The target is an integron protein from Erythrobacteraceae: MLASVWALALMAGPTTEAVPGNVPMVGRDGPEADACGGIGRVSGLYSPTGEAFLSVREEHDEYARETDRLPQGTLVWLCDAVEEWQGIVYASGEFQELGDCRVSSPVAVPEPYSGPCKSGWVLARNLQLVGG

The starting design is an antibody Fv with a heavy chain (HC) and a light chain (LC): VH: EVQLLESGGGLVQPGGSLRLSCAASGFRRSTLLESWVRQAPGKGLEWVSAIQWLNETIYYADSVKGRFTISRDNSKNTLYLQMNSLRAEDTAVYYCAKNSNRREYWGQGTLVTVSS VL: DIQMTQSPSSLSASVGDRVTITCRASQSVGGLLNWYQQKPGKAPKLLIYATSILASGVPSRFSGSGSGTDFTLTISSLQPEDFATYYCQQVYNDDPWTFGQGTKVEIK

The two are predicted to dock like this:
């Protein structure tokens, strides 16, 4: 009875928050390490017409909903990984830069990202490591 | 304790070859970047080559493209630099460096001298 | 290649001094600029990456700033262990990643 009510409530609600497992985790390297392990730059995009973007997706799946598009050169925090997918955290705004996303210090236990920046999943092959 | 140890340096004539090795121990977590950096005696640092774990991409400085080859053997936890067609300007201390767990670790370097 | 030029080539300072070192790129490198410290006979040590982010374990007296082509490393209160040579490095392009020529900080 209680399990059925909880299941119906979760299934009936609109998709508003990321489902557990969709949001990149931070803190996987333990409480002595920064919450996100590195810094990446969007790279390897090519468009002869001048506009190529790296799709940010809500899940680590190529058919998942695209939530954002990042131009070449965008800096991102590298926080999680599943196979060829990189879980990233990044600032929003007109002039993208590596913002204070509250991931450059430790967290006590691994947790889904919940800070002030945006998060999502991108293909790792379009990221260049620029800081560790 | 994390340790990197370079080996394979020595005296070689111009046009010769050497293979440098960088043996790693004490790493408990993934390495994100593995690289070679050199320093000619009394001079500054010069980046040579790297392998990026994130996208498995290999990079070379223009001064060594076509002559040097970076590789690794994960079963031995060892990074290599094959240096062919060596020139006098390749004379330097060669450092390996690895980025792991938000830290960058360096070996103590191995000297390569290219002289007739 | 992107050329990196540091200023000054060397400087003399006393413990407790504020020290400023600059690095200029021949073209924009965005914010993709690292700083290294090297002591004689030792391997380099990463201090700062992405212009202003301290590497793990680096004291807070070190700071970095700048954008585009002009970057600054600042030591707010120089300590005895800070006498060394400092290098900037750009990591903007896929390759090559070039270093500045270095700045030697000596005891006055």

Residues are numbered sequentially along each chain, and those without an HC or LC label belong to the target. All structures and binding effects here are computed predictions, and none has been measured.

The Fv sits across the target strand running from L127 to G131. HC L33, Q52 and L54 gather around L129, Q128 and nearby L78, while LC L32 and V91 meet V130. Two salt bridges flank this patch, from HC R102 to D34 and from LC D94 to R41.

Would HC R102G count as an affinity-maturing mutation? Yes, predicted affinity rises greatly. In CDR-H3, the arginine packs against D34 and pairs with its charge, whereas glycine only brushes D29, G37 and G132. Meanwhile HC N99 gains contact with L129 and a hydrogen bond to the G132 backbone. Removing the long side chain may let the loop settle better, outweighing the lost salt bridge. This variant becomes the current lead.

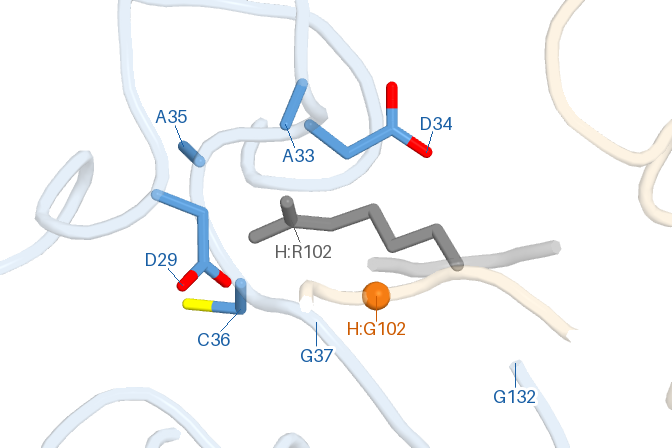
HC R102G near target D29, D34, G37 and G132, with the old side chain in gray, the new in orange and target residues in blue. These views use one predicted model apiece and draw its polar contacts as dashes; the discussion ignores those that don't recur across predictions.

Is HC L54G deleterious to binding? Yes, it is predicted to be severely so. The CDR-H2 leucine rests on L78, A124 and L127, and its backbone bonds to that of R125. Glycine makes no lasting contact, and HC L32 and N55 lose their packing too. The leucine probably anchors its neighbours as well as covering a hydrophobic patch, and it stays.

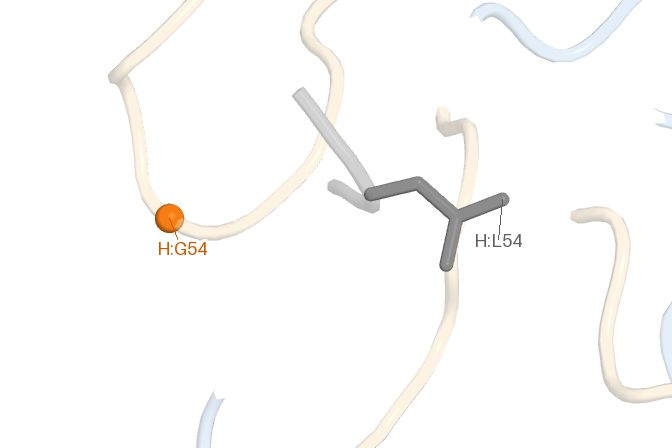
HC L54G, with the old binder laid onto the new pose and no target residue near enough to draw.

Does the HC R29D variant hold the target as well as before? Yes, about as well in the model. The CDR-H1 arginine touches target R28 and forms a salt bridge with D29. Aspartate does neither, although LC S56 gains a bond to the E32 backbone. The charge pair seems dispensable, and the current lead is unchanged.

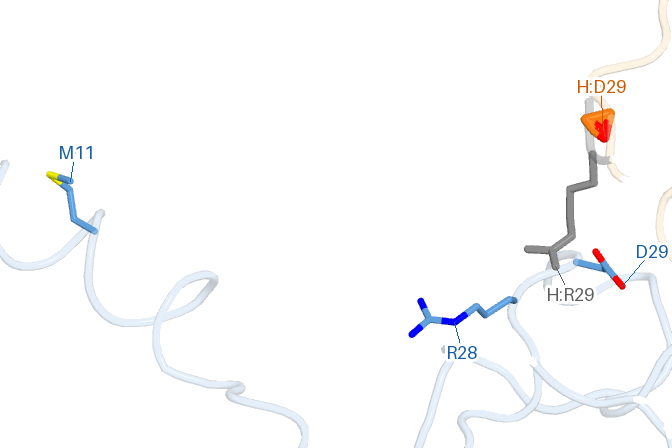
HC R29D beside target M11, R28 and D29.

Does LC N34P mature affinity? No, computed affinity stays flat. Neither residue at this CDR-L1 position keeps in touch with the target. LC Y49 picks up W77 and the LC V91 backbone bonds to R41, with no evident net benefit, so the proline is dropped.

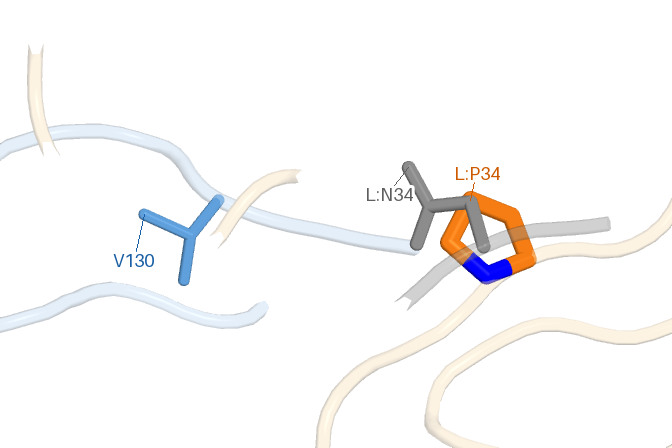
LC N34P near target V130.

Is HC L32I + LC I53T harmful? Yes, the expected loss of binding is large. HC L32 in CDR-H1 packs on L129, and LC I53 in CDR-L2 on W77, but both replacements merely graze the target. HC N99 also leaves L129, and new hydrogen bonds from HC N55 and Y59 do not compensate. Earlier branching in one side chain and a smaller, polar group in the other could each weaken hydrophobic packing. This trial cannot separate them, and neither is kept.

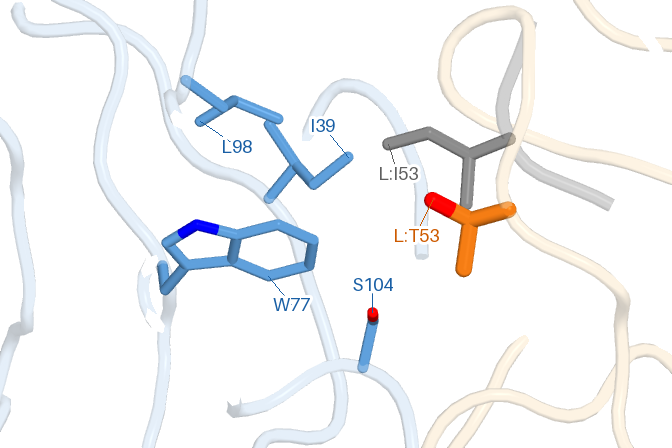
LC I53T beside target I39, W77, L98 and S104.

Does HC N99K leave the grip on the target intact? Yes, and the predicted grip is stronger. At the base of CDR-H3, lysine keeps the contact with L129 but lacks the asparagine's bond to the G132 backbone, so the contacts do not explain the gain. A positive charge might suit the nearby end of the target chain at G132. The lysine joins the current lead.

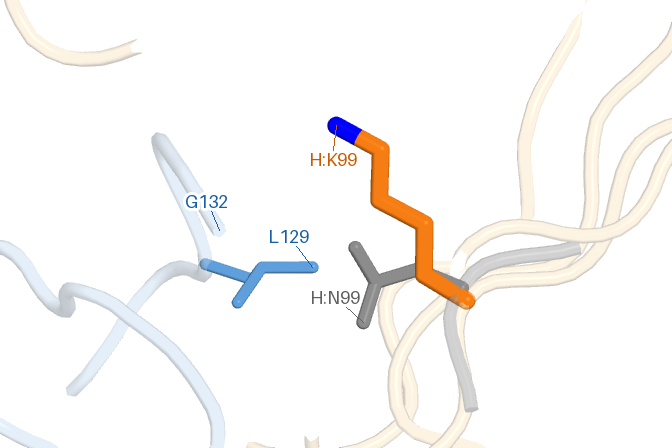
HC N99K beside target L129 and G132.

Would HC N101S improve affinity? No, it erodes modelled affinity. The CDR-H3 asparagine scarcely reaches D29, while serine packs against it and forms a hydrogen bond. HC L54 also gains contact with L129. These added contacts leave the decline unexplained, and asparagine stays.

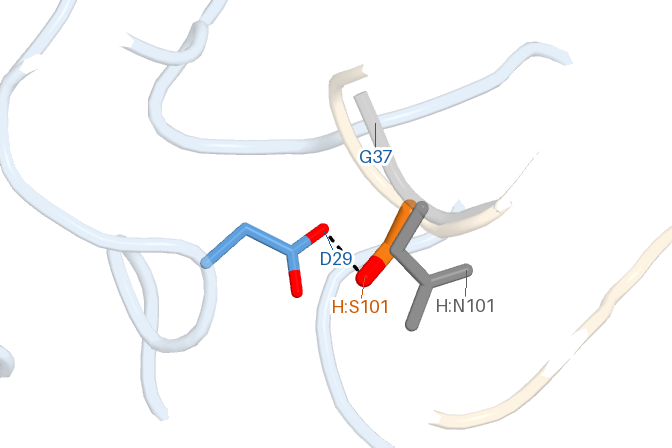
HC N101S near target D29 and G37.

Is HC N55A detrimental? Yes, predicted binding weakens. Alanine still touches R125, as the asparagine does, but neighbouring HC L54 comes away from L78 and L127. New contacts from HC L32, Q52 and N101 do not make up for it. Asparagine may help shape the CDR-H2 turn that presents the leucine, and it is retained.

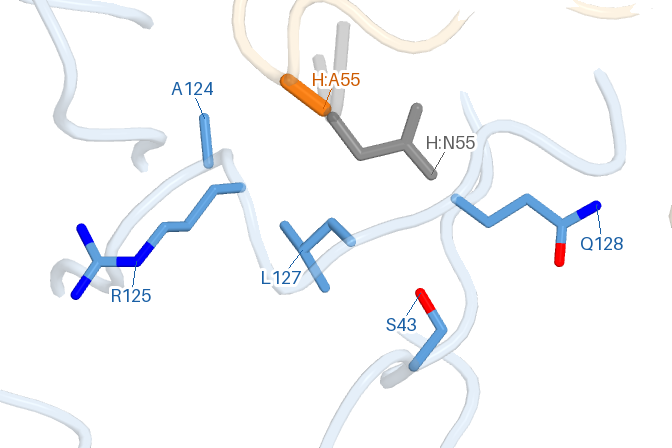
HC N55A among target S43, A124, R125, L127 and Q128.

Does the HC L54F variant hold on as firmly as the current lead? No, it is expected to hold far less well. Phenylalanine keeps the leucine's contacts with L78 and L127 and adds A124, yet the mutation is rejected. Since glycine also fares badly here, the site seems to require a particular size and shape, which a rigid, flat ring may not supply.

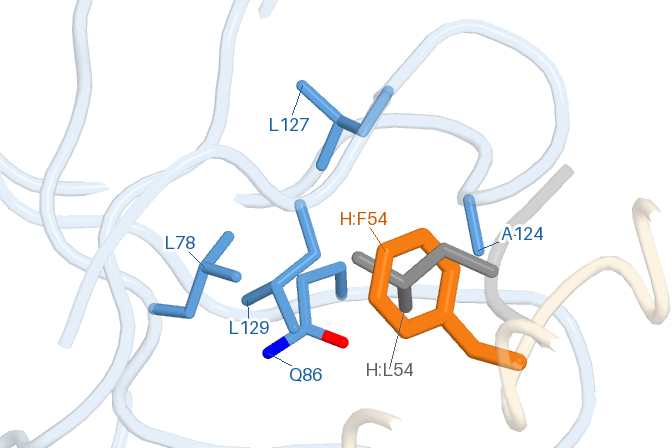
HC L54F among target L78, Q86, A124, L127 and L129.

Would LC V91T + D94P be considered affinity-maturing? Yes, computed affinity improves. In CDR-L3, threonine preserves the valine's packing on V130 and adds a hydrogen bond to its backbone. Proline gives up the aspartate's salt bridge with R41 and bond to Q128, and lies against Q128 instead. HC Y59 now bonds to Q128, HC N55 bonds to the L127 backbone and HC L54 reaches Q86, while HC Q52 and K99 each lose a packing contact. A hydroxyl suits an exposed strand backbone, and proline may stiffen the loop, but neither can be credited alone. Both enter the current lead.

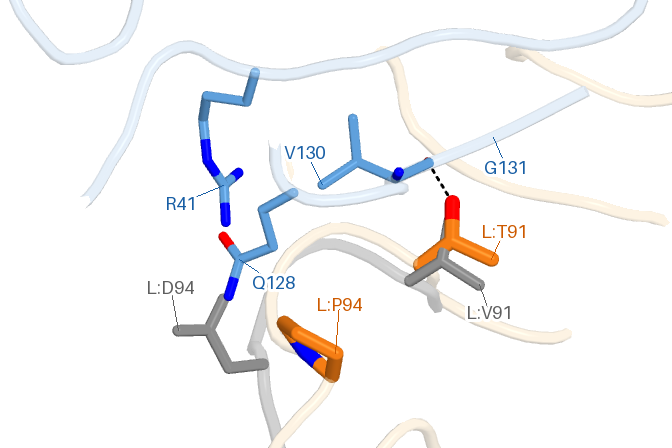
LC V91T + D94P near target R41, Q128, V130 and G131, with the old binder laid onto the new pose.

Is HC R28M + LC T91Y deleterious? Yes, predicted binding falls sharply. HC R28 in CDR-H1 only skims D29, and methionine makes no steady contact. The LC tyrosine spreads over V130 and G131 but loses the threonine's backbone bond, and LC W97 parts from L129. Crowding by the ring is a plausible cause, though the mutations are not tested apart. Both are discarded.

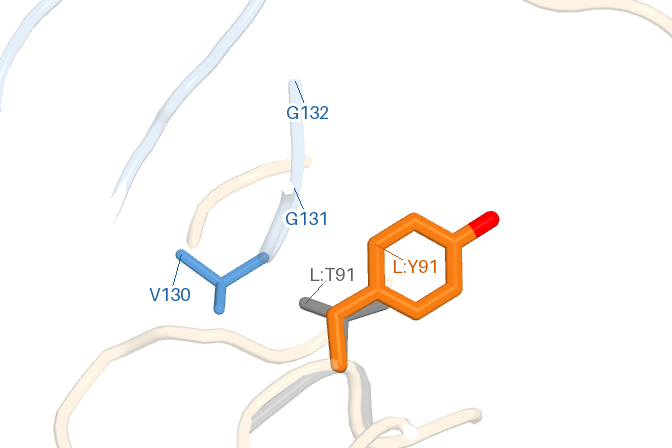
LC T91Y beside target V130, G131 and G132.

Does the HC L33I variant keep its hold? Yes, its modelled binding is about the same. Both isomers pack on L129 from CDR-H1, which suggests that this contact tolerates a shift in branching. The current lead keeps leucine.

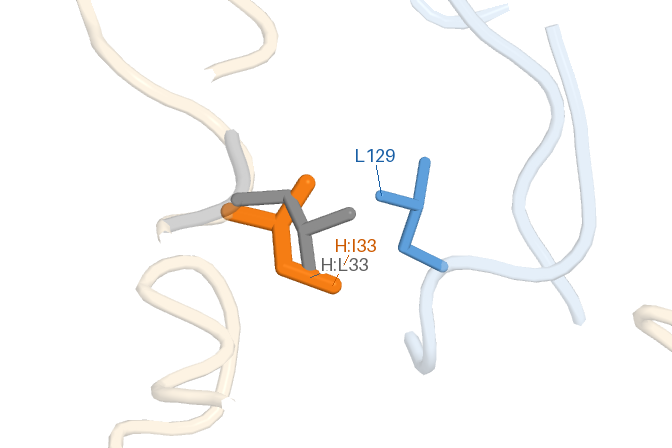
HC L33I beside target L129.

Does HC R28T + LC Y49H raise affinity? No, predicted affinity holds level. Threonine loses the faint contact between HC R28 and D29. In the LC framework, tyrosine bonds to D34 and packs on I39, W77 and G132, whereas histidine meets only G132 and bonds to its backbone. HC R103 also leaves A33. The new bond may offset the lost contacts, but the pair is not adopted.

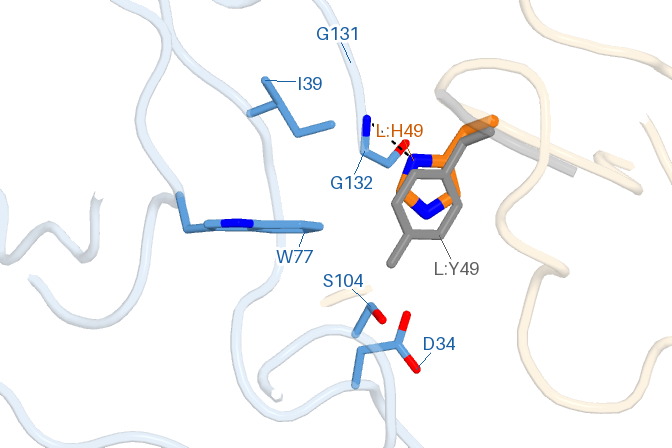
LC Y49H among target D34, I39, W77, S104, G131 and G132.

Is the reversion HC G102R damaging? Yes, it lowers expected affinity. Glycine offers just a backbone bond to D29. Arginine restores the D34 salt bridge, packs on W77 and G132, and bonds to the backbones of C36, G37 and V103. That richer network does not account for the result, but burying a long, charged side chain may cost more than its bonds repay. Glycine stays, in agreement with the first trial.

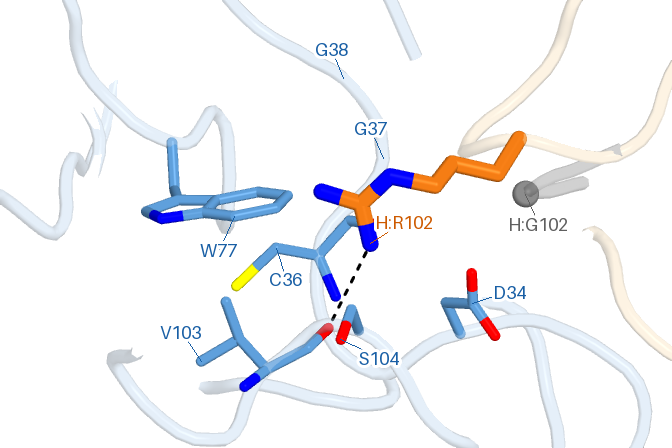
HC G102R among target D34, C36, G37, W77 and V103, with the old binder laid onto the new pose.

Does the HC L54F + LC L32F variant hold the target equally well? No, its predicted hold is much weaker. The HC ring keeps L78 and L127 and trades Q86 for A124 and L129. The LC ring, in CDR-L1, touches L75 and V130 just as leucine does. Further away, HC K99, HC G102 and LC Y49 lose contacts, while HC Q52 and N55 gain some. HC L54F is costly alone and could explain the drop, leaving the effect of LC L32F unknown. Neither is carried forward.

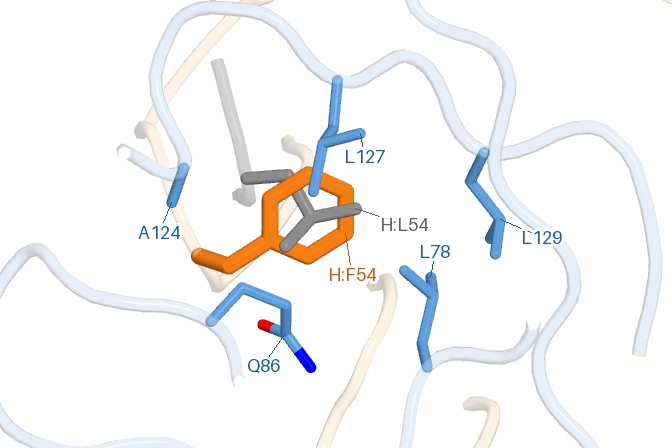
HC L54F against target L78, Q86, A124, L127 and L129.

Would LC Y92F mature affinity? No, computed affinity is essentially unchanged. This CDR-L3 residue bonds to R41 through its backbone, which phenylalanine does equally well. The hydroxyl appears unnecessary, and the current lead stands.

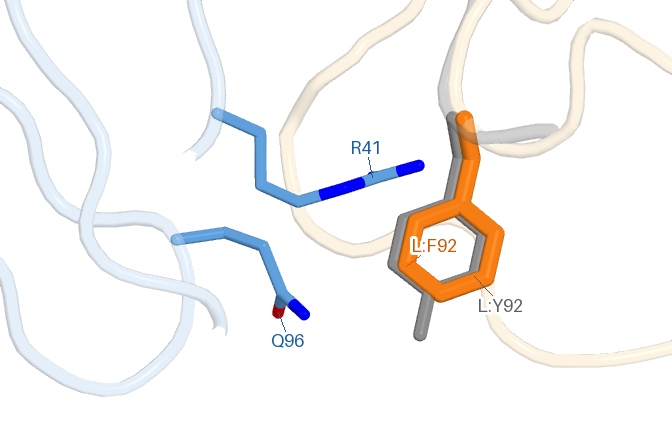
LC Y92F near target R41 and Q96.

The best design overall carries HC R102G + N99K and LC V91T + D94P. It has a confidently modelled interface and is predicted to bind far better than the starting design: VH: EVQLLESGGGLVQPGGSLRLSCAASGFRRSTLLESWVRQAPGKGLEWVSAIQWLNETIYYADSVKGRFTISRDNSKNTLYLQMNSLRAEDTAVYYCAKKSNGREYWGQGTLVTVSS VL: DIQMTQSPSSLSASVGDRVTITCRASQSVGGLLNWYQQKPGKAPKLLIYATSILASGVPSRFSGSGSGTDFTLTISSLQPEDFATYYCQQTYNPDPWTFGQGTKVEIK

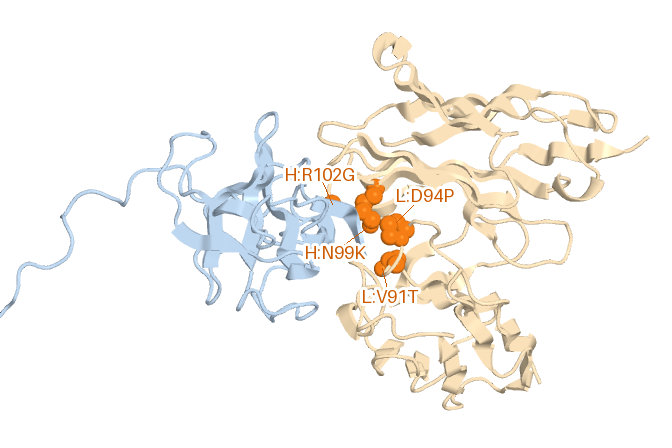
The final complex, with the target in pale blue, the binder in pale orange and side chains that differ from the start as orange spheres.

What does this target want from a binder? The predictions favor aliphatic side chains over its hydrophobic strands. Leucine at HC 54, against L78 and L127, is the clearest requirement, with asparagine beside it at HC 55. Either leucine or isoleucine serves at HC 33, while HC L32 and LC I53 are best preserved, on the evidence of their joint replacement.

They also favor polar groups that meet the target's backbone: in the final model, HC Q52 bonds to L129, LC T91 to V130 and HC K99 to G132. LC T91 is favored in combination with P94, and CDR-H3 does best with asparagine at HC 101 and glycine at HC 102.

The predictions argue against glycine or phenylalanine at HC 54, arginine at HC 102 and probably a large ring at LC 91. Salt bridges to D29, D34 and R41 all appear expendable, so a snug fit along the strand seems a better guide here than extra charge pairs or contacts.